# Shaping a minibinder against chorismate mutase

The binder covered a patch of Halarsenatibacteraceae chorismate mutase made of helices and their adjoining loops, a surface that mixed aromatic and charged side chains with exposed backbone.

Target sequence: MLAIRGATTIKEDNKESVQNAVRELIKEIWSSNTINESEVISITFSTTSDIKSYYPAKAFRDLGYDRIPLFSSLEPEITGALDHTIRLLIYLERPNSRDVKHIYLNEAANLRPDLID

Starting minibinder, 74 residues: SAEEEAAIVALLEAMGVSEEEIEELLEFVEEQKAENGAGSVVVEKKGPNRVVVSFEDKNNPNRMVFVTQYRFHR

Modelled complex:
């Protein structure tokens, strides 16, 4: 079993921004990790408390993925933590183990500068 | 589909890929469609000798069923 971490941020809290951010993050994860949808066991989403307009998990469903189990959570409020953030954790089962690429987009890229090549 | 094939050929020609390697990629795409079920295919340049091949649900192109990379030998 492998796990992929992802994060991104939005500028404004509205449905379209959440949908676009999730679409972009999922596209990059699928491309960078050569995902076969059947390998995906589950996805857990989290948001900072300042995202109130739309569930990222629902934005994921809006892309047409209807079979993967999803869970949604709220991040703890930590002084100085990054705002307007959507995070996810993807669990995979693959026939061949390979190093995964964790994907950090927009302002979330500042969380893992060591992953930037 | 003929439109998908034309788009793939146009991209690969713009990348300078030989006709032989273009034919090899098209054969690879057909084989993978058969193995993973039919759907739309999008090919995007990822480097001078590399493309990403995305097999999409024909009815919902935002859903990527299978994604892989393909490298050209030069």
């Amino acid at each position: 079993m492998l796990a992929i971490r992802g994060a991104t941020t939005i500028k404004e809290d509205n449905k379209e921004s959440v949908q676009n951010a999730v679409r972009e993050l999922i596209k990059e994860i699928w491309s960078s990790n050569t995902i076969n949808e059947s390998e995906v066991i589950s996805i857990t989403f989290s948001t900072t408390s300042d995202i109130k307009s739309y569930y990222p998990a629902k934005a994921f469903r809006d892309l047409g993925y209807d079979r993967i189990p999803l869970f949604s959570s709220l991040e703890p409020e930590i002084t100085g933590a990054l705002d307007h953030t959507i995070r996810l954790l993807i669990y995979l089962e693959r026939p061949n183990s390979r190093d995964v690429k964790h994907i950090y987009l927009n302002e979330a890229a500042n969380l893992r500068p060591d992953l930037i090549d | 589909s003929a439109e998908e094939e034309a788009a793939i050929v146009a991209l690969l020609e713009a990348m300078g890929v030989s006709e032989e390697e273009i034919e090899e990629l098209l054969e690879f795409v057909e084989e993978q469609k058969a193995e993973n079920g039919a759907g739309s295919v999008v090919v995007e340049k990822k480097g001078p000798n590399r493309v990403v091949v995305s097999f999409e649900d024909k009815n919902n192109p935002n859903r990527m069923v299978f994604v892989t990379q393909y490298r050209f030998h030069r």

A binder loop, residues 60 to 64, lay against target Lys27, Trp30, Glu37 and Leu63 to Tyr65. The binder's third strand continued along target Thr34 to Glu37. All structures and binding effects below are model predictions, and experiments might disagree with them. Each mutant was made from, and compared with, the current lead, initially the starting design.

## 1. N62Y and M64I

Both replacements fell in the binder loop. Asn62 had rested on target Leu63, while Met64 lay against target Lys27 and Trp30 and hydrogen-bonded through its backbone to Trp30 and Tyr65. The modelled interaction weakened. The mutant could not be placed reliably, and neither replacement could be singled out.

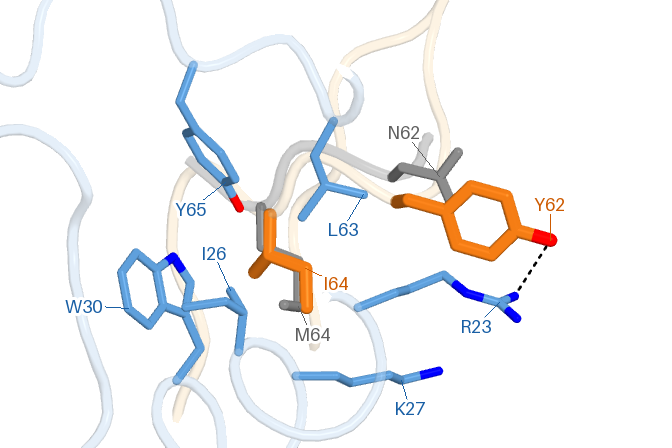
M64I and N62Y near target Lys27, Trp30, Leu63 and Tyr65, with old side chains gray, new ones orange and target residues blue. Each close-up shows one of several predicted models, with close polar atoms joined by dashes; only those that persist from model to model count as bonds in the text.

## 2. N60H, R63K, M64A and V65I

Binder Asn60 had hydrogen-bonded to the backbone of target Leu63, and Met64 covered target Trp30. Target Glu37 held binder Arg63 by a salt bridge and Val65 by backbone pairing. Replacing all four gave a weaker modelled interaction, with no dependable pose. Alanine may have left Trp30 poorly covered, though any of the replacements could have contributed.

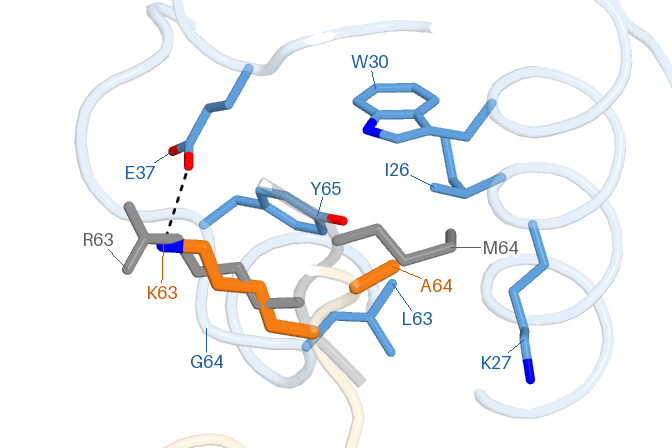
R63K and M64A beside target Lys27, Trp30, Glu37 and Tyr65.

## 3. V65N

Val65, in the binder's third strand, had paired its backbone with target Glu37. With asparagine there, the modelled interaction grew weaker and the binder's position became uncertain. Valine favors an extended backbone more than asparagine does, so it probably helped hold the strand in shape for pairing.

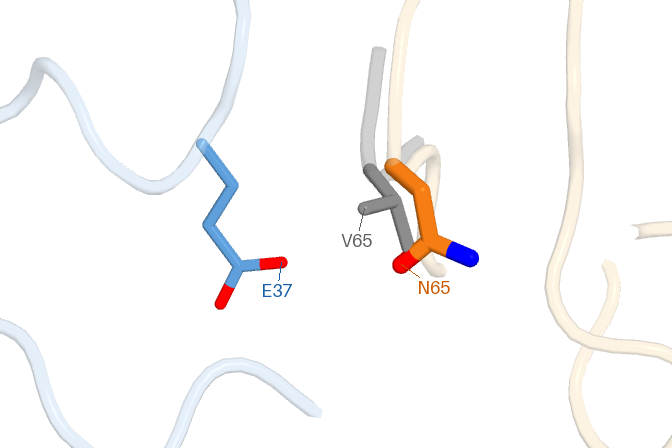
V65N opposite target Glu37.

## 4. N62V and T68L

Asn62 in the binder loop had contacted target Leu63, and Thr68 in the third strand had only grazed target Thr34. Making both hydrophobic weakened the modelled interaction. No trustworthy arrangement emerged, so the contacts offered no explanation.

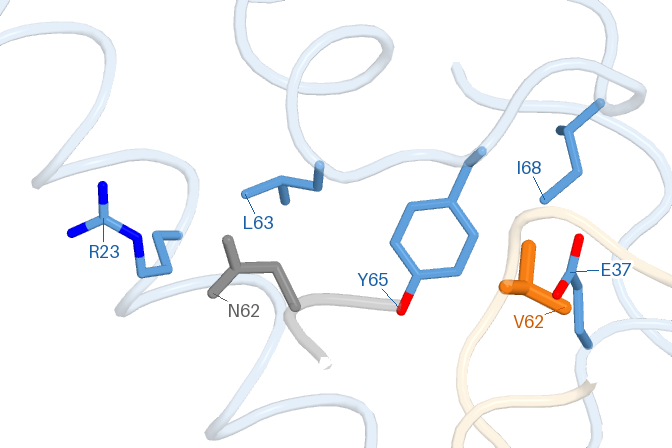
N62V, overlaid on the current lead's pose, near target Arg23, Leu63 and Tyr65.

## 5. V67L and T68S

Binder Val67 had nestled against target Trp30 and Thr34 while pairing its backbone with Ile35; its neighbor Thr68 brushed Thr34. The result was a weaker modelled interaction and an unresolved pose. Leucine reaches farther than valine and may have crowded the site, but its effect was not separated from that of serine.

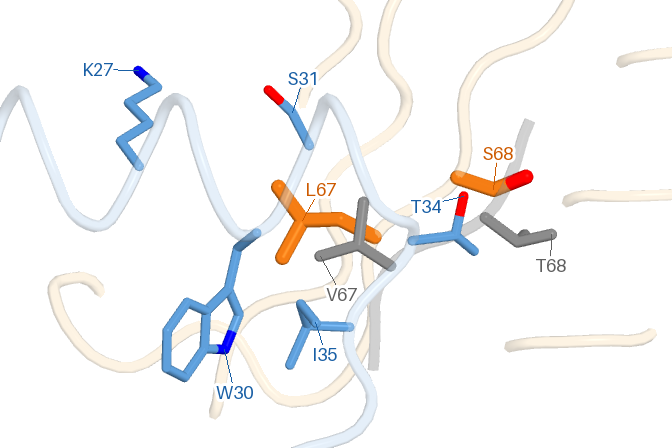
V67L and T68S with target Trp30, Ser31, Thr34 and Ile35.

## 6. E44V

Glu44, in the binder's first strand, had made no persistent contact with the target. The modelled interaction stayed about the same, and the replacement was not kept. Valine made no lasting contact either, suggesting that this position lay outside the interface at this stage.

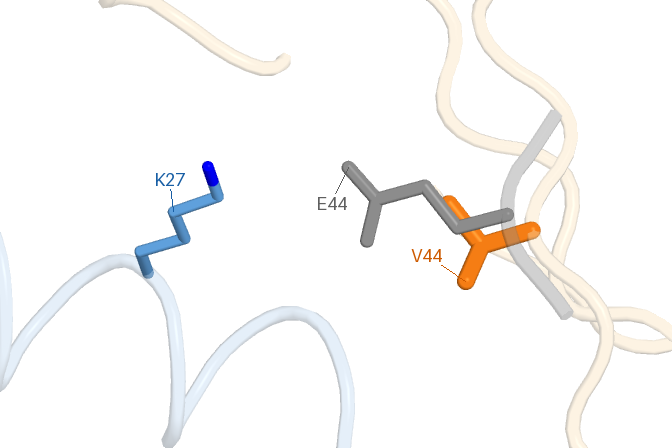
E44V and target Lys27.

## 7. E44P, F66M, V67I and Q69M

Binder Glu44 had no steady partner. Along the third strand, Phe66 had touched target Asn36, Val67 target Trp30 and Thr34, and Gln69 target Thr34. Together the replacements weakened the modelled interaction, leaving no credible pose. Proline might have disturbed the first strand, or isoleucine might have been too bulky beside Trp30.

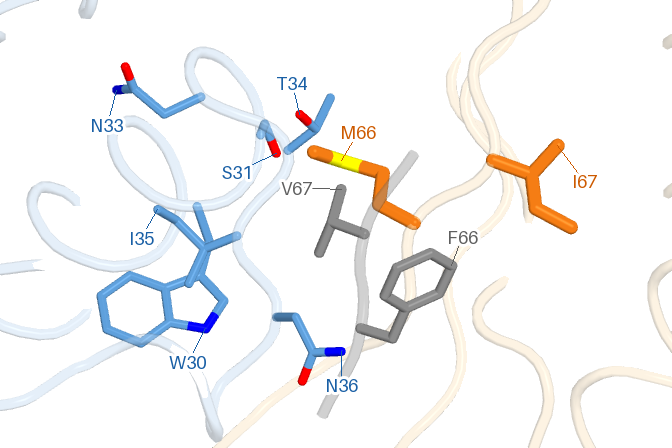
V67I and F66M, superimposed on the current lead's pose, near target Trp30, Thr34 and Asn36.

## 8. F66S

Phe66, in the binder's third strand, had leaned on target Asn36. Serine strengthened the modelled interaction, and this mutant became the current lead. Ser66 still touched Asn36. A small hydroxyl-bearing side chain probably suited this polar target loop better than a large hydrophobic ring.

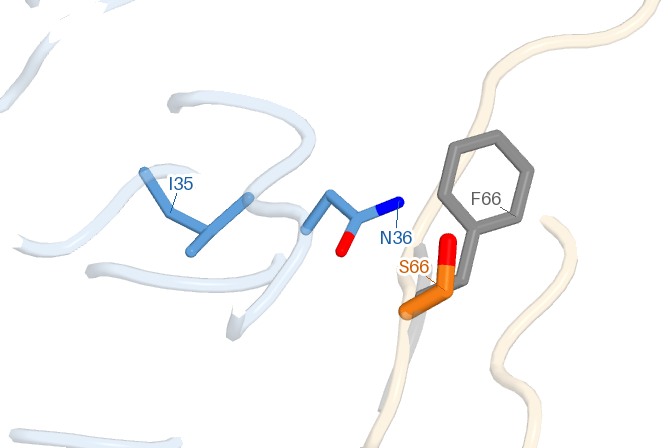
F66S beside target Ile35 and Asn36.

## 9. N60D, R63M, V67A and Q69K

Binder Asn60 and Arg63 had hydrogen-bonded to the backbone of target Leu63, with Arg63 also forming a salt bridge to target Glu37. Binder Val67 met target Trp30 and Thr34, and Gln69 skimmed Thr34. The modelled interaction became far weaker, and no pose could be trusted. Removing a positive charge and adding a negative one may have made the loop a poor partner for Glu37.

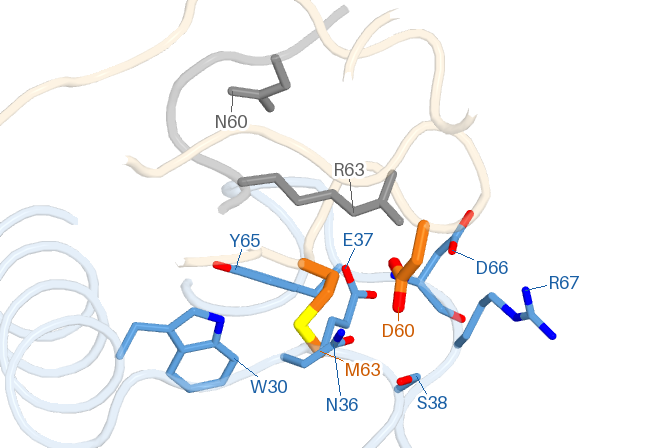
R63M and N60D, laid onto the current lead's pose, near target Glu37, Tyr65 and Asp66.

## 10. R63H and V67A

Besides its salt bridge to target Glu37, binder Arg63 had lain across target Gly64 and Tyr65. Binder Val67 sat against target Trp30 and Thr34. The modelled interaction got stronger, so both replacements joined F66S in the current lead.

His63 hydrogen-bonded to Glu37 and the Gly64 backbone, retaining the packing and the backbone bond to target Leu63. Ala67 stayed on Trp30 and paired with target Ile35, but touched target Ser31 instead of Thr34. Elsewhere, binder Glu44 gained a salt bridge to target Lys27, binder Val52 reached Ser31, and binder Asn36 hydrogen-bonded to target Asn36. The smaller side chains may have let the sheet settle closer, although this comparison could not divide the credit. V67A had also appeared in mutant 9, so its companions evidently mattered.

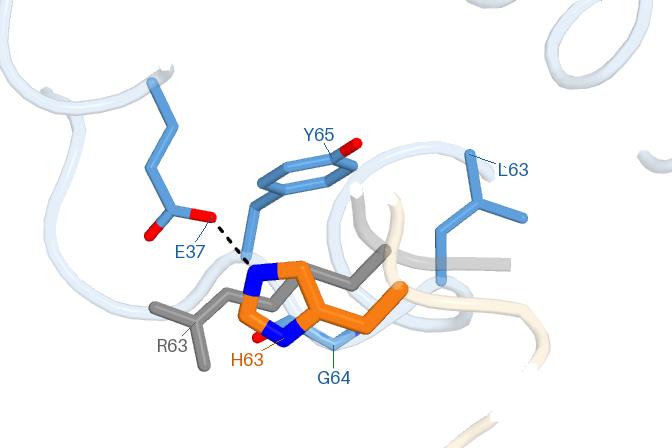
R63H among target Glu37, Leu63, Gly64 and Tyr65.

## 11. M64I

Binder Met64 had lain against target Lys27 and Trp30, its backbone bonded to Trp30 and Tyr65. A stronger modelled interaction followed, and isoleucine was carried forward. The partners were unchanged, so the contacts alone did not explain the gain; a stiffer, branched side chain may have steadied the loop. The weakening in mutant 1 thus probably reflected N62Y or the earlier sequence background.

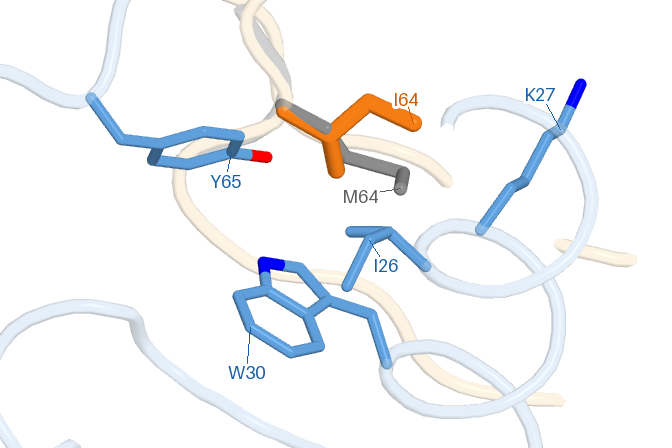
M64I next to target Ile26, Lys27, Trp30 and Tyr65.

## 12. A67P

Binder Ala67 had touched target Trp30 and Ser31 and shared a backbone hydrogen bond with Ile35. Proline made the modelled interaction much weaker, with no reliable placement. It lacks a backbone amide hydrogen and distorts strands, so it likely broke the pairing with Ile35.

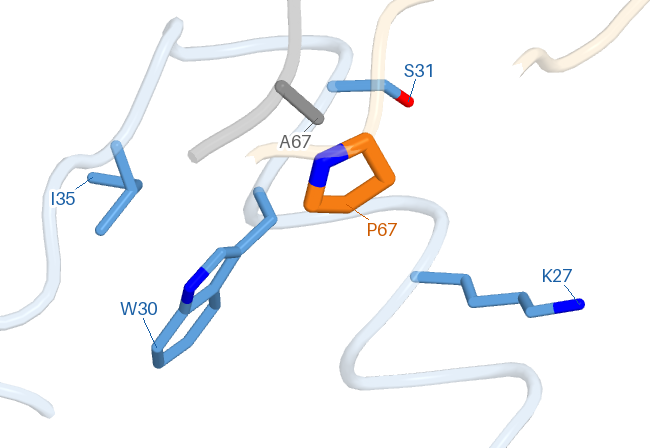
A67P near target Trp30, Ser31 and Ile35.

## 13. I64E and V65F

Binder Ile64 had covered target Lys27 and Trp30, while Val65 paired with the backbone of target Glu37. The modelled interaction weakened sharply, and the bound arrangement was uncertain. Burying a carboxylate against tryptophan was a plausible cost, though the bulk of phenylalanine could also have interfered.

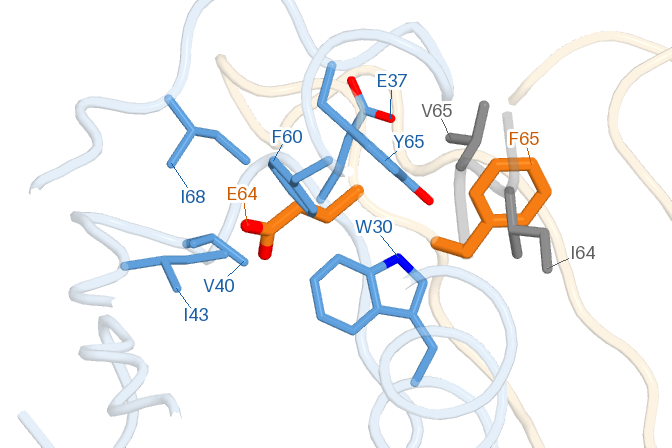
I64E and V65F, overlaid on the current lead's pose, with target Trp30, Glu37 and Tyr65.

## 14. I64M and A67V

This mutant restored two starting residues. Binder Ile64 had contacted target Lys27 and Trp30, and Ala67 target Trp30 and Ser31. The modelled interaction was far weaker.

Met64 kept the same partners, but Val67 touched target Thr34 in place of Ser31. The salt bridges from binder Glu44 and Lys46 to target Lys27 and Glu28, respectively, disappeared, as did the contact of binder Val52 with Ser31. Mutant 10 differed only in having Ala67 and had made the Glu44 and Val52 contacts, so valine probably propped the sheet away from the target helix. Losing isoleucine likely added to the cost.

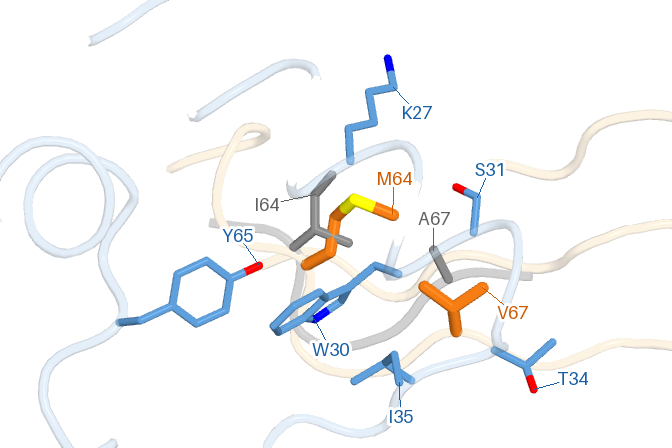
I64M and A67V against target Lys27, Trp30, Ser31 and Thr34.

## 15. I64V and V65G

Binder Ile64 had spanned target Lys27 and Trp30, next to the backbone pairing of binder Val65 with target Glu37. Trimming both side chains left the modelled interaction weaker. The backbone hydrogen bonds survived, and Val64 still touched Trp30, but it no longer reached Lys27. Reduced packing, the flexibility of glycine, or both could have been responsible.

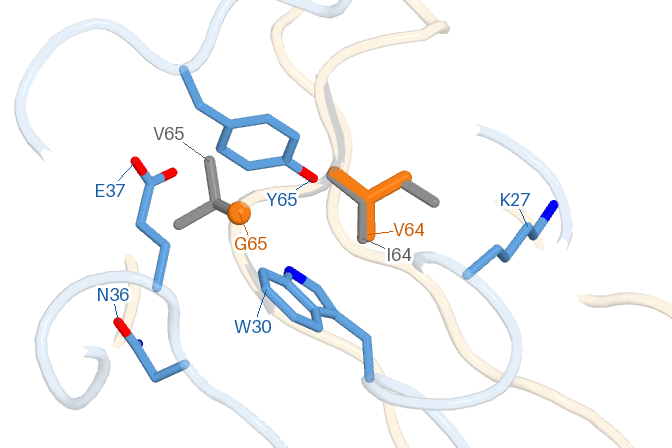
I64V and V65G with target Lys27, Trp30, Glu37 and Tyr65.

## 16. A67Y

Binder Ala67 had fitted beside target Trp30 and Ser31. With tyrosine in its place, the modelled interaction weakened greatly and no convincing pose remained. The ring was probably too large for a space that had accommodated a methyl group.

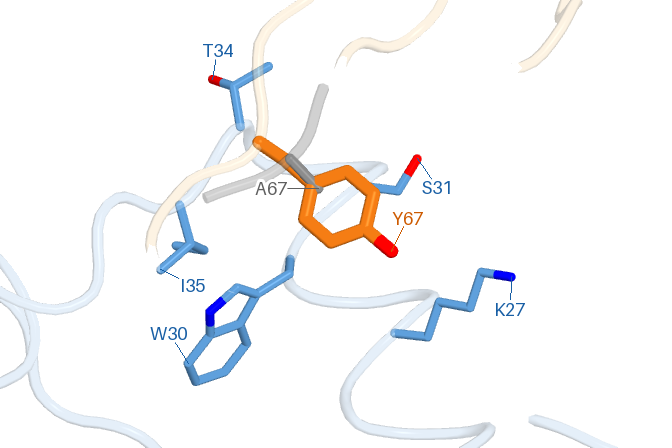
A67Y near target Trp30, Ser31, Thr34 and Ile35.

## 17. A2S, K45P, G47S and E56I

Ala2 lay in the binder's first helix, Lys45 and Gly47 in its first strand, and Glu56 in its second. None had consistently touched the target. The modelled interaction strengthened, and all four replacements entered the current lead. The new residues made no steady target contacts either, and binder Asn62 lost its contact with target Leu63. The contacts did not account for the gain, which might have come indirectly through the binder's fold.

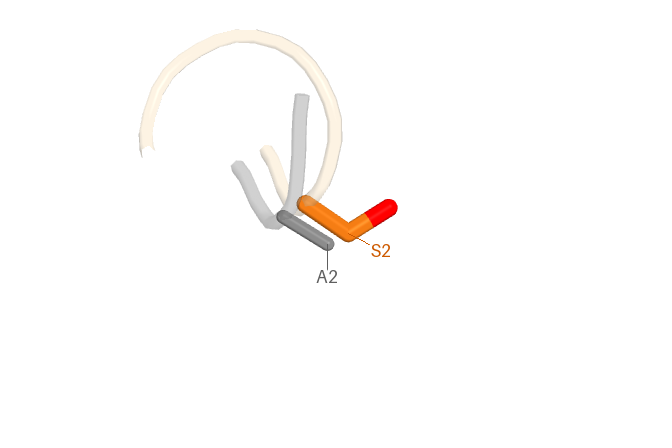
A2S, with no target residue close enough to be drawn.

## 18. V52A

Val52, in the binder's second strand, had rested on target Ser31. The modelled interaction was essentially unchanged, so valine stayed. Ala52 only grazed Ser31, while binder Gln69 gained a hydrogen bond to it and binder Asn62 returned to target Leu63. These contacts may have offset the reduced packing.

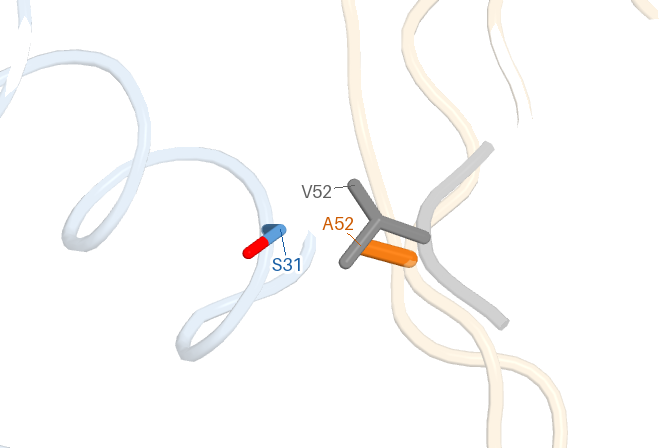
V52A beside target Ser31.

## The resulting design and the target's preferences

Mutant 17 was the best design overall, with a far stronger modelled interaction than the start and a confidently predicted interface. It carried A2S, K45P, G47S, E56I, R63H, M64I, F66S and V67A.

Final sequence: SSEEEAAIVALLEAMGVSEEEIEELLEFVEEQKAENGAGSVVVEPKSPNRVVVSFIDKNNPNHIVSATQYRFHR

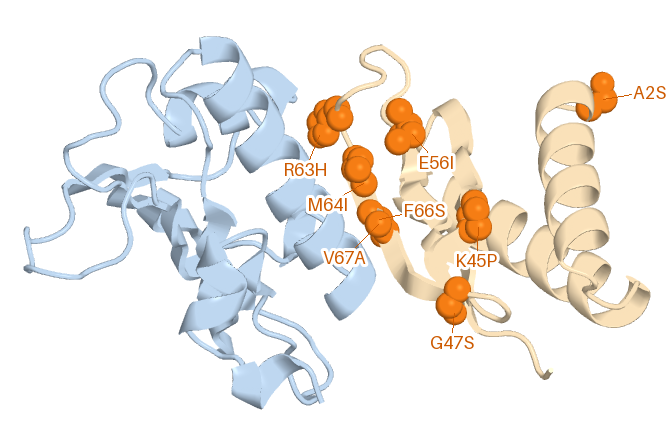
The whole final complex, with the target pale blue, the binder pale orange and side chains that differ from the start shown as orange spheres.

The predictions favored an interface carried by binder residues 63 to 69, with the backbones of His63, Val65, Ala67 and Gln69 paired to target Leu63, Glu37, Ile35 and Ser31, respectively. Binder Thr68 and Gln69 added hydrogen bonds to target Thr34 and Ser32. Alongside, binder Glu44 and Lys46 complemented the charges of target Lys27 and Glu28, while position 52 accepted valine or alanine.

Among side chains, the predictions favored hydrophobic isoleucine at 64 against target Lys27 and Trp30, strand-forming valine at 65, and small, polar serine at 66. They also favored a pair introduced together: histidine at 63, hydrogen-bonding to target Glu37, and compact alanine at 67. They argued against asparagine at 65 and proline or bulk at 67 and, less certainly because other replacements came along, against a charged or shortened residue at 64 and glycine or phenylalanine at 65.